Mutating a nanobody against a Pasteurellaceae PRD domain-containing protein

The target is a PRD domain-containing protein from Pasteurellaceae, or possibly one domain of it: MQRFEILYQAKMIDKPVLHLISQLRQQLLQSGIDCKMSQVEMLLTHLAMALMRIRQNNIETVGLDAQSMQEIQSSEVYPQLLAYHHNMLALIQAEFPDLVIPESENSYLIANWYSLSLIRADCFKPIVLS

The starting nanobody, numbered sequentially along its chain, is the first template: QVQLQESGGGLVQAGGSLRLSCKASGITFSLTEMTWYRQAPGKERELVALIASNGVGKTVDSVKGRFTISRDNVQNTVYLEMNNLKPEDTAVYYCNADDSSKYLFYWGQGTQVTVSS

Co-folded model of the target and the binder:
């Protein structure tokens, strides 16, 4: 959390975004994901800054290319990746009920989850029920 | 191509001072968040200081009052001024650049700081 407290003090993010990041970090810790990992810091930073851009109507128009998205969607980690992503979207909806996440931003946020899965695949593999 | 080159590390006695530099190329430096991390042997990489693109710099509490982060957007360089150095400051210091508008995140190769007692 020190990084995000510094970003808040620097006025790069606001209190609602700081609160959302704190909640998501707590959920990740409960799932066994160490939030001190640089990949988790990157994911949370990119989310925090994306939320500030979207709320300020300052959005880049180009998302992840179709081939890269196909690779992610066909991976064995994709179902659990989507579960993390959907939980994140639920936190966003709770904090910002009227906010719409553009597909360009959504695609890169999904890519951030995929990058984390390459390091912590154990946290992204489905539970096999036989 | 993005490149981050740290310099200014070395061996210094406790109580001494060093100034680390990180020169960046291949990025829009004025729009990036710049961060110093450090990693001691056998330990995890930890945050030391961050300077936002708006020029506001902050340090973690453990180095507050001893370390200062600053940036020069003309020379595309971030600095870490380290004063009153202690043996526990011994680590490899890494520069990190984040242009979140493009989802870009880069590391430098690190510079060794060794503080002798």
């Amino acid at each position: 959390m020190q990084r995000f407290e510094i970003l808040y003090q620097a006025k790069m993010i606001d209190k609602p975004v700081l609160h959302l990041i704190s909640q998501l970090r707590q959920q990740l810790l409960q799932s066994g994901i160490d939030c001190k990992m640089s990949q988790v810091e990157m994911l949370l930073t990119h989310l925090a800054m994306a939320l500030m851009r979207i709320r300020q109507n300052n959005i880049e128009t180009v998302g992840l290319d179709a081939q890269s998205m196909q690779e992610i969607q066909s991976s064995e980690v994709y179902p659990q990746l989507l579960a993390y992503h959907h939980n994140m979207l639920a936190l966003i909806q709770a904090e910002f009920p009227d906010l719409v996440i553009p597909e360009s931003e959504n695609s890169y946020l999904i890519a951030n989850w995929y990058s984390l899965s390459l390091i912590r695949a154990d946290c992204f593999k489905p539970i096999v029920l036989s | 191509q993005v490149q981050l080159q740290e310099s200014g590390g070395g061996l210094v006695q406790a109580g001494g001072s060093l100034r680390l530099s990180c020169k960046a190329s291949g990025i829009t430096f004025s729009l990036t968040e710049m961060t110093w991390y450090r990693q001691a042997p056998g330990k995890e990489r930890e945050l030391v200081a961050l300077i936002a693109s708006n020029g506001v710099g902050k340090t973690v509490d453990s180095v507050k009052g001893r370390f200062t982060i600053s940036r020069d957007n003309v020379q595309n360089t971030v600095y870490l001024e380290m004063n009153n150095l202690k043996p526990e400051d011994t680590a490899v210091y890494y520069c990190n650049a984040d242009d979140s508008s493009k989802y870009l995140f880069y590391w430098g190769q690190g510079t060794q700081v060794t503080v002798s007692s």

Every structure described here is a computed model, and every binding outcome is a prediction, not a measurement.

If S53H, Y103F and L104E are made, the binder is predicted to bind the target far worse. In the template, Y103 of CDR3 lies against target H46, Y108 and L109 and hydrogen-bonds to E105, while S53 in CDR2 and L104 in CDR3 only graze the target. Phenylalanine lacks the hydroxyl for that bond, but the candidate cannot be placed reliably, so the blame remains unassigned.

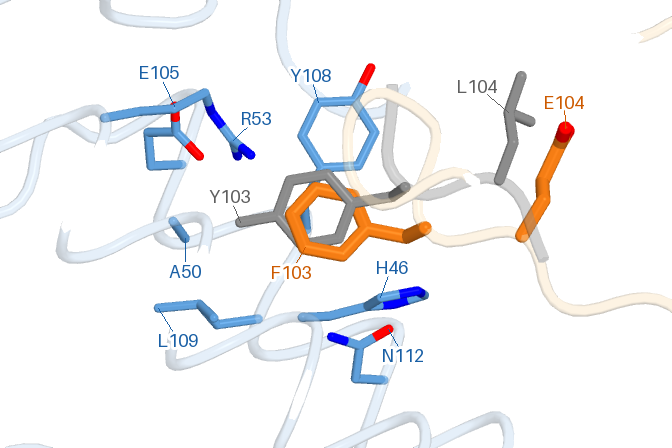
Y103F and L104E near target H46, E105 and Y108, with old side chains gray, new ones orange and target residues blue. Throughout, dashed lines are the polar contacts of just the one model drawn; the text counts only contacts that most of the models share.

The L50F, S53G, Y103R candidate should bind much less tightly than the template. Binder L50 in CDR2 rests on target R3, I6 and L7, where phenylalanine may be too bulky. Arginine at 103 also replaces an aromatic ring with a flexible, charged chain, and glycine may loosen CDR2.

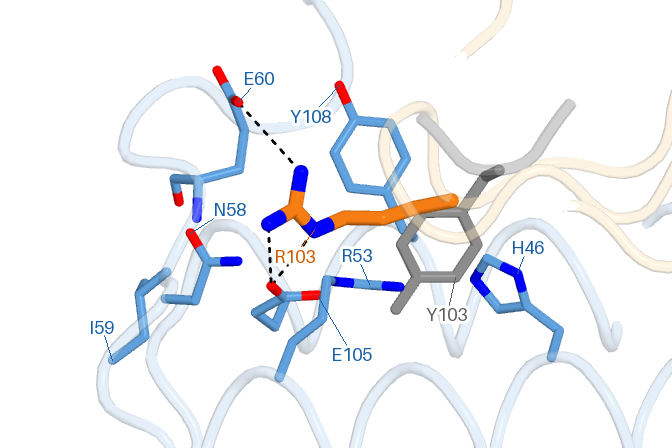
Y103R with target H46, R53, E60, E105 and Y108.

Next comes K58R, and the resulting binder is predicted to be about as tight as the template, which is kept. Either side chain at this CDR2 position leans on target I6, presumably through its aliphatic stem. Binder D98 loses its salt bridge to target R3 at no evident cost, suggesting that this bridge is dispensable.

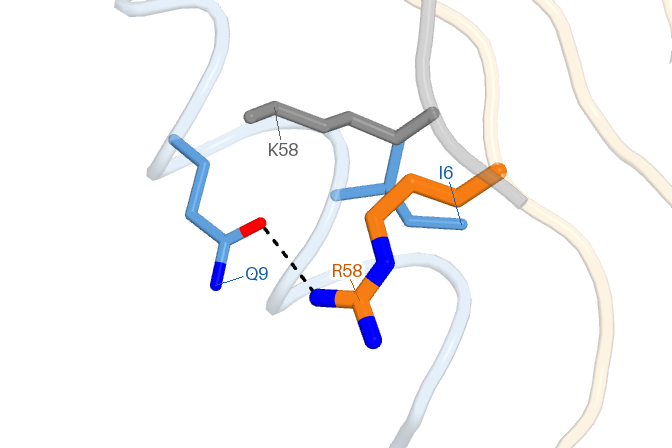
K58R beside target I6 and Q9.

Carrying T59V, S100E and S101D, the binder falls far short of the template in predicted binding. Binder T59 and S101 have only glancing contacts, but S100 in CDR3 fits against target M49 and hydrogen-bonds to R53 through backbone. A longer, charged glutamate may not fit there, although it is not tested alone.

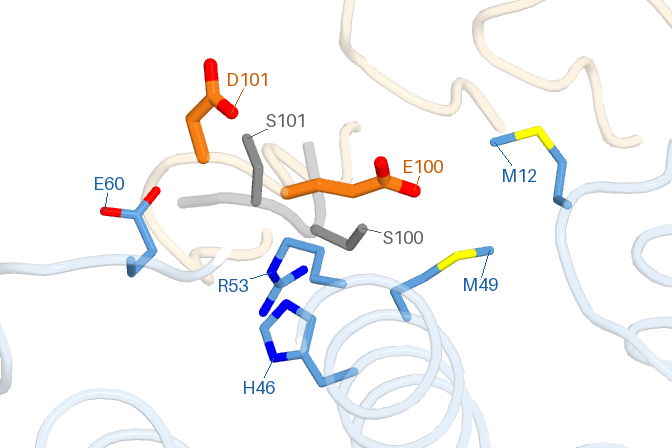
S100E and S101D with target H46, M49, R53 and E60.

For the T59I, D98S, S101G candidate, predicted binding deteriorates sharply. In the template, D98 of CDR3 pairs with target R3 and hydrogen-bonds to H46. Serine is shorter and uncharged, so it may reach neither, while glycine at 101 could make the loop more mobile.

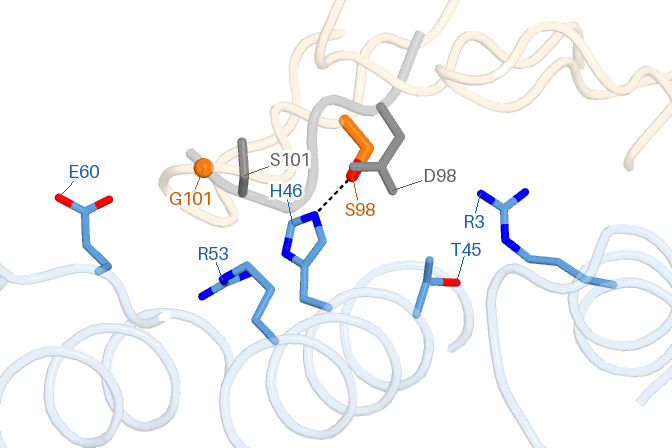
D98S and S101G with target R3, H46, R53 and E60.

Relative to the template, V56A, K58I and S101A are predicted to strongly disfavor complex formation. In CDR2, V56 covers target A10 and K58 lies along I6. Trimming one side chain and branching the other could spoil the fit to this helix, but no dependable model of the complex is available to check.

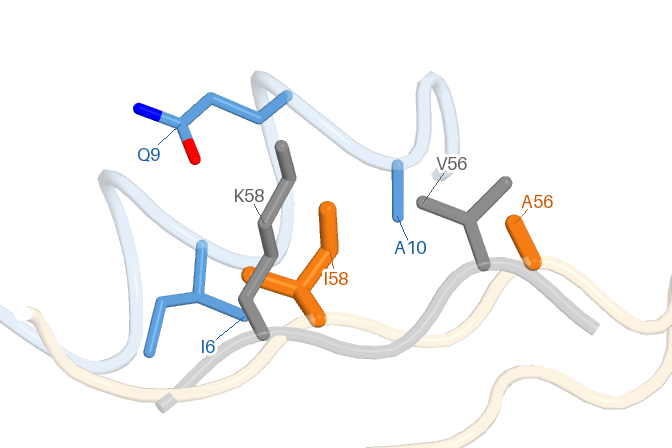
K58I and V56A by target I6, Q9 and A10.

If K58R, S100T and Y103F are made, the binder is expected to bind worse. Since K58R alone is neutral, suspicion falls on CDR3. Threonine adds a methyl group beside target M49, and phenylalanine drops the hydroxyl available to target E105; their effects cannot be separated.

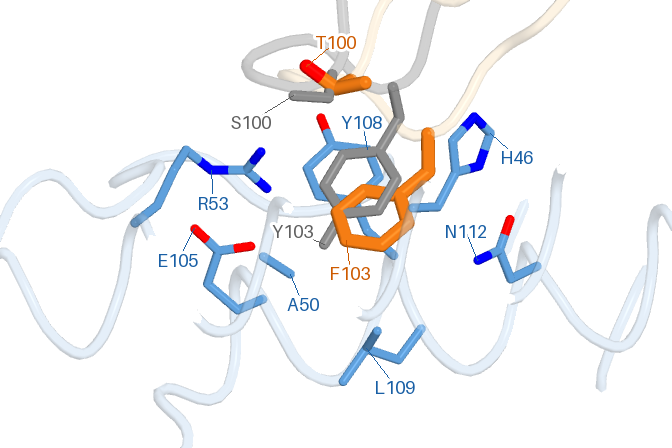
Y103F and S100T with target H46, R53, E105 and Y108.

The S101K, Y103W, L104V candidate should, by prediction, bind far less tightly than the template. All three mutations lie in CDR3. Lysine brings a positive charge near target R53, and tryptophan may overfill the tyrosine's site by target H46 and Y108.

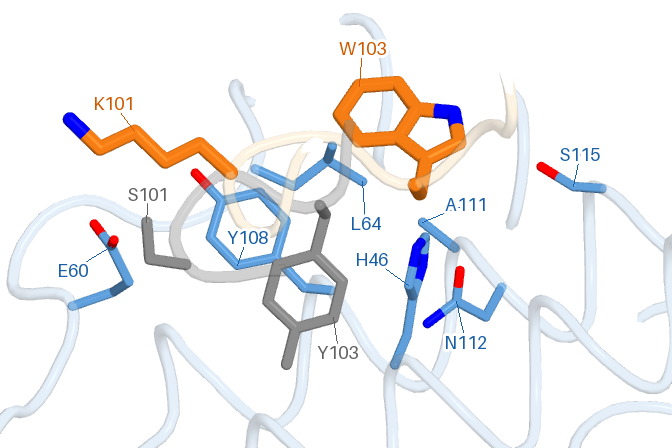
Y103W and S101K with target H46, E60, L64 and Y108.

E33Y, N54L and F105Y are evaluated together, and the result is a much looser binder in the prediction. Binder E33 in CDR1 forms a salt bridge with target R3, N54 in CDR2 hydrogen-bonds to the backbone of target A10, and F105 in CDR3 presses on target M42. The mutations remove a charge, remove an amide and add a hydroxyl at a nonpolar contact, any of which could hurt.

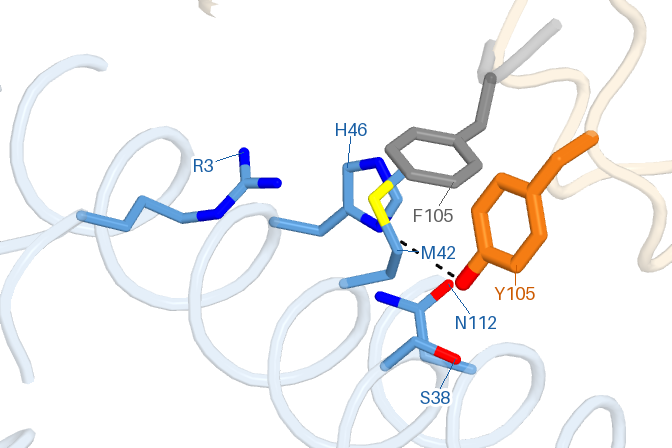
F105Y with target S38, M42 and H46.

With N96V alone, the binder underperforms the template in modeled binding. N96, at the base of CDR3, has no lasting contact with the target, so the contacts do not explain the loss. It may help support the loop's shape.

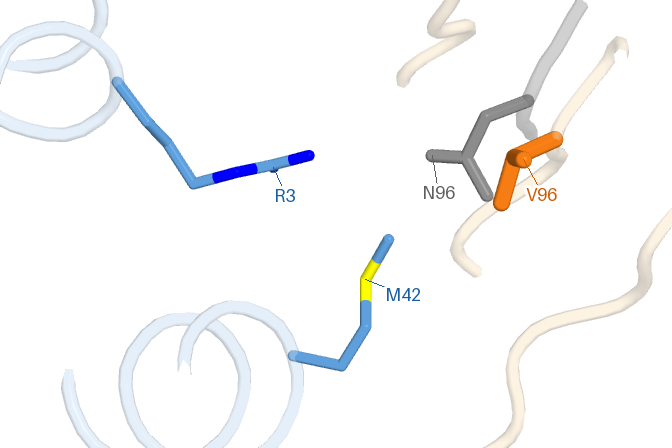
N96V with target R3 and M42.

For the S101D candidate, predicted binding improves. Binder S101 only brushes target R53 and E60, whereas aspartate forms a salt bridge with R53, and binder D98 gains packing against target M42. The new charge pair is a plausible source of the gain. This result also suggests that the earlier loss with T59V, S100E and S101D involves the other mutations. S101D is carried into the new template.

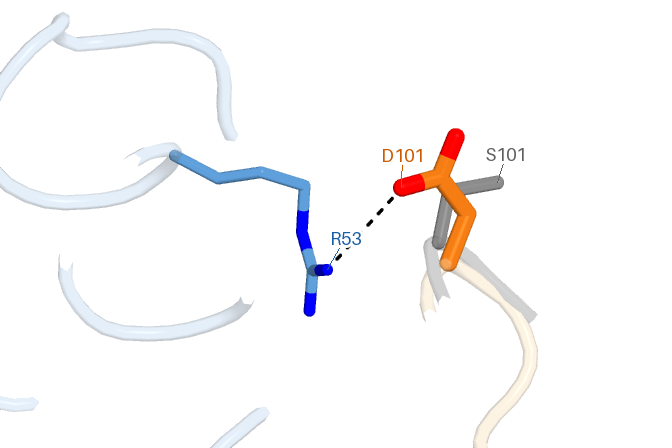
S101D beside target R53.

Relative to this template, K58R, D99P and the reversion D101S are predicted to favor complex formation. R58 keeps the contact with target I6, and position 99 in CDR3 has no persistent target contact as either aspartate or proline. Its neighbors rearrange, however. The restored S101 gives up the salt bridge and takes over from S100 the packing on target M49 and the backbone hydrogen bond with R53. Binder K102 gains a backbone hydrogen bond with target H46 as Y103 leaves that residue. In the framework, Y37 now meets target S38, and D61 meets target Q2.

This candidate differs from the neutral K58R candidate only by D99P, which points to the proline, at least alongside R58. Proline restricts the backbone and may hold CDR3 in a better-fitting shape. The candidate becomes the template, with R58, P99 and S101.

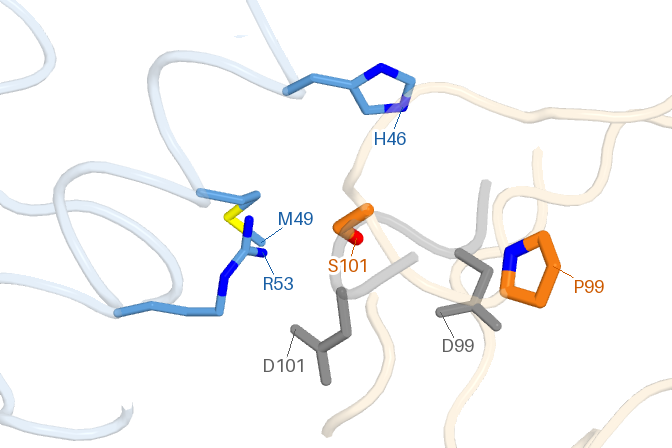
D101S and D99P with target H46, M49 and R53.

If Y103D is made, the binder is predicted to bind far worse. Y103 now nestles against target L64, Y108 and A111. A small, charged aspartate is a poor match for this largely nonpolar patch, and the single mutation suggests that the ring's packing matters.

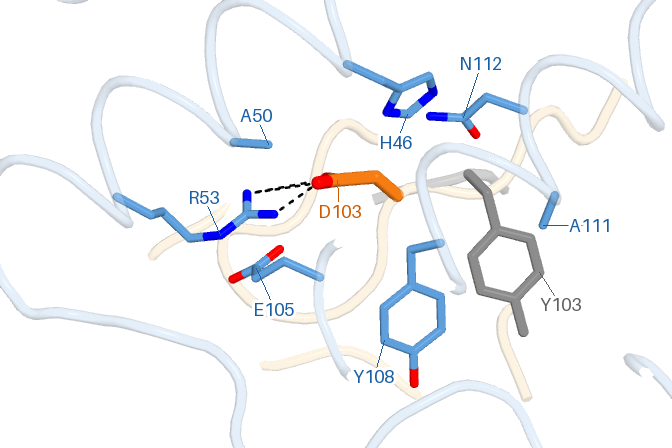
Y103D with target H46, E105, Y108 and A111.

The T35Q, S53M, D98W candidate is expected to bind much less tightly than the template. Binder T35 in CDR1 and S53 in CDR2 scarcely reach target R3 and M12, respectively, while D98 sits against target M42 and H46 and hydrogen-bonds to the histidine. All three replacements are larger, so crowding is a possible cause.

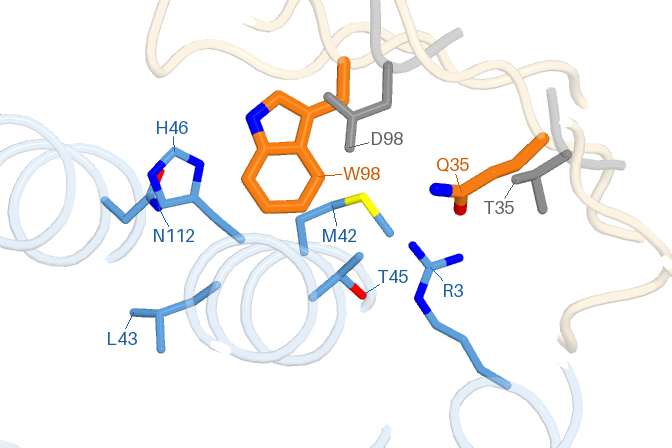
D98W and T35Q with target R3, M42, T45 and H46.

D98S is evaluated by itself, and it yields a far looser binder in the prediction. No trustworthy placement emerges, but serine probably cannot reproduce the carboxylate's hydrogen bond to target H46 or fill the space by M42. Here the loss belongs to position 98 alone.

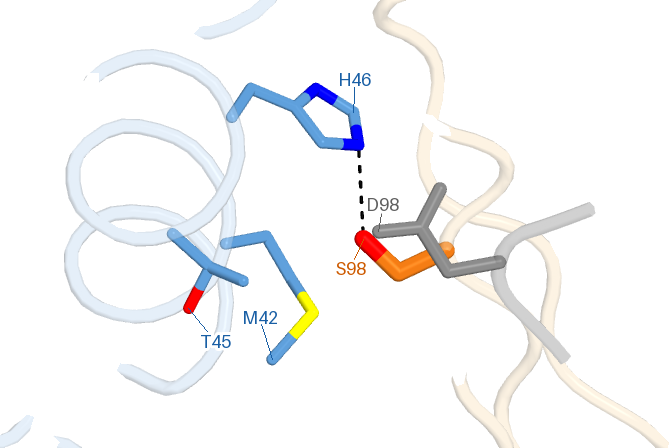
D98S with target M42, T45 and H46.

Bearing T35N, V56I and D98E, the binder greatly underperforms the template in computed binding. Glutamate keeps the charge at 98 but reaches farther, which may misalign it with target H46. The changes near target R3 and A10 could also contribute, so a need for aspartate's exact length is only an inference.

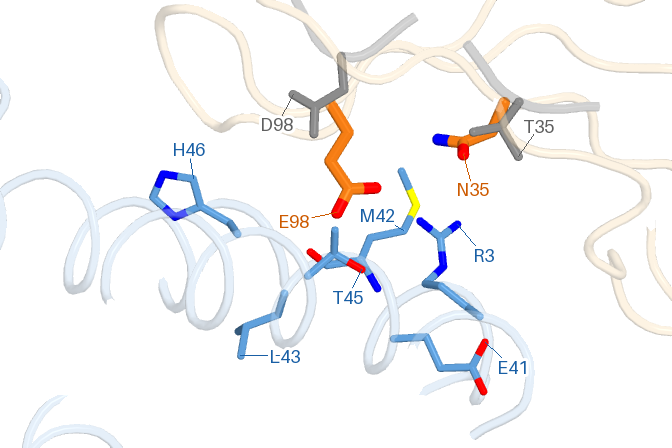
D98E and T35N with target R3, E41, M42 and H46.

For the L50P, V56P, D98T candidate, binding is expected to deteriorate severely. The prolines may distort CDR2 where it meets target R3, I6, L7 and A10, and threonine removes the carboxylate facing target H46. The template is retained.

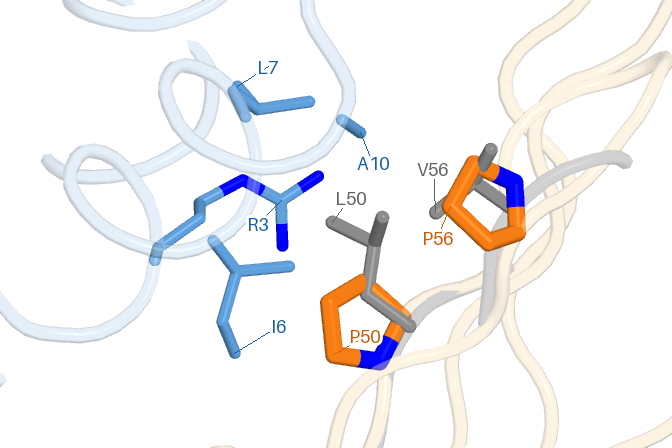
L50P and V56P, laid onto the template's pose, with target R3, I6, L7 and A10.

The best design overall differs from the start by K58R and D99P. It is predicted to bind far better than the starting nanobody, with moderate confidence in its modeled interface: QVQLQESGGGLVQAGGSLRLSCKASGITFSLTEMTWYRQAPGKERELVALIASNGVGRTVDSVKGRFTISRDNVQNTVYLEMNNLKPEDTAVYYCNADPSSKYLFYWGQGTQVTVSS

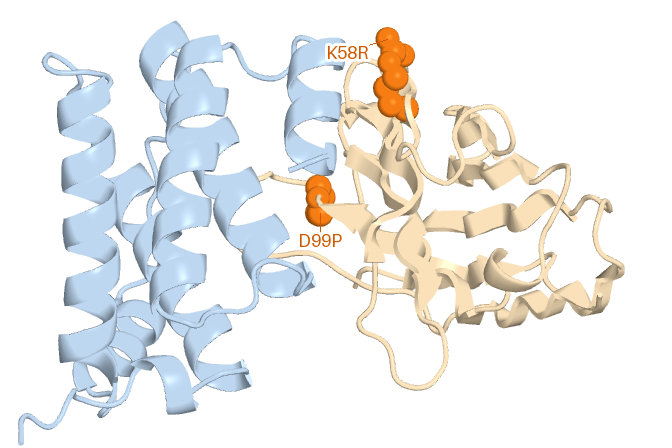
The whole final complex, with the target pale blue, the binder pale orange and side chains that differ from the start as orange spheres.

The predictions favor a binder whose CDR3 is shaped to follow the target around M42, H46, M49 and R53. They favor aspartate at 98 for target H46, proline at 99, apparently for loop shape, and tyrosine at 103 against target L64, Y108 and A111. Position 101 seems to depend on context: aspartate pairs with target R53 in the original loop, while serine engages it through a backbone hydrogen bond in the proline loop. In that loop, binder K102 also forms a salt bridge with target E60, and F105 covers target Q39, M42 and H46.

Elsewhere, the favored design keeps acidic E33 and hydrogen-bonding Y37 at target R3, nonpolar L50, A52 and V56 along the target's stretch from R3 to M12, and the N54 amide by target A10. Support for these comes from modeled contacts and, for some, combined mutations. Either lysine or arginine serves at 58 in the starting background. The predictions argue against serine at 98, aspartate at 103 and valine at 96, and every combination that replaces D98, S100 or Y103 also fares worse.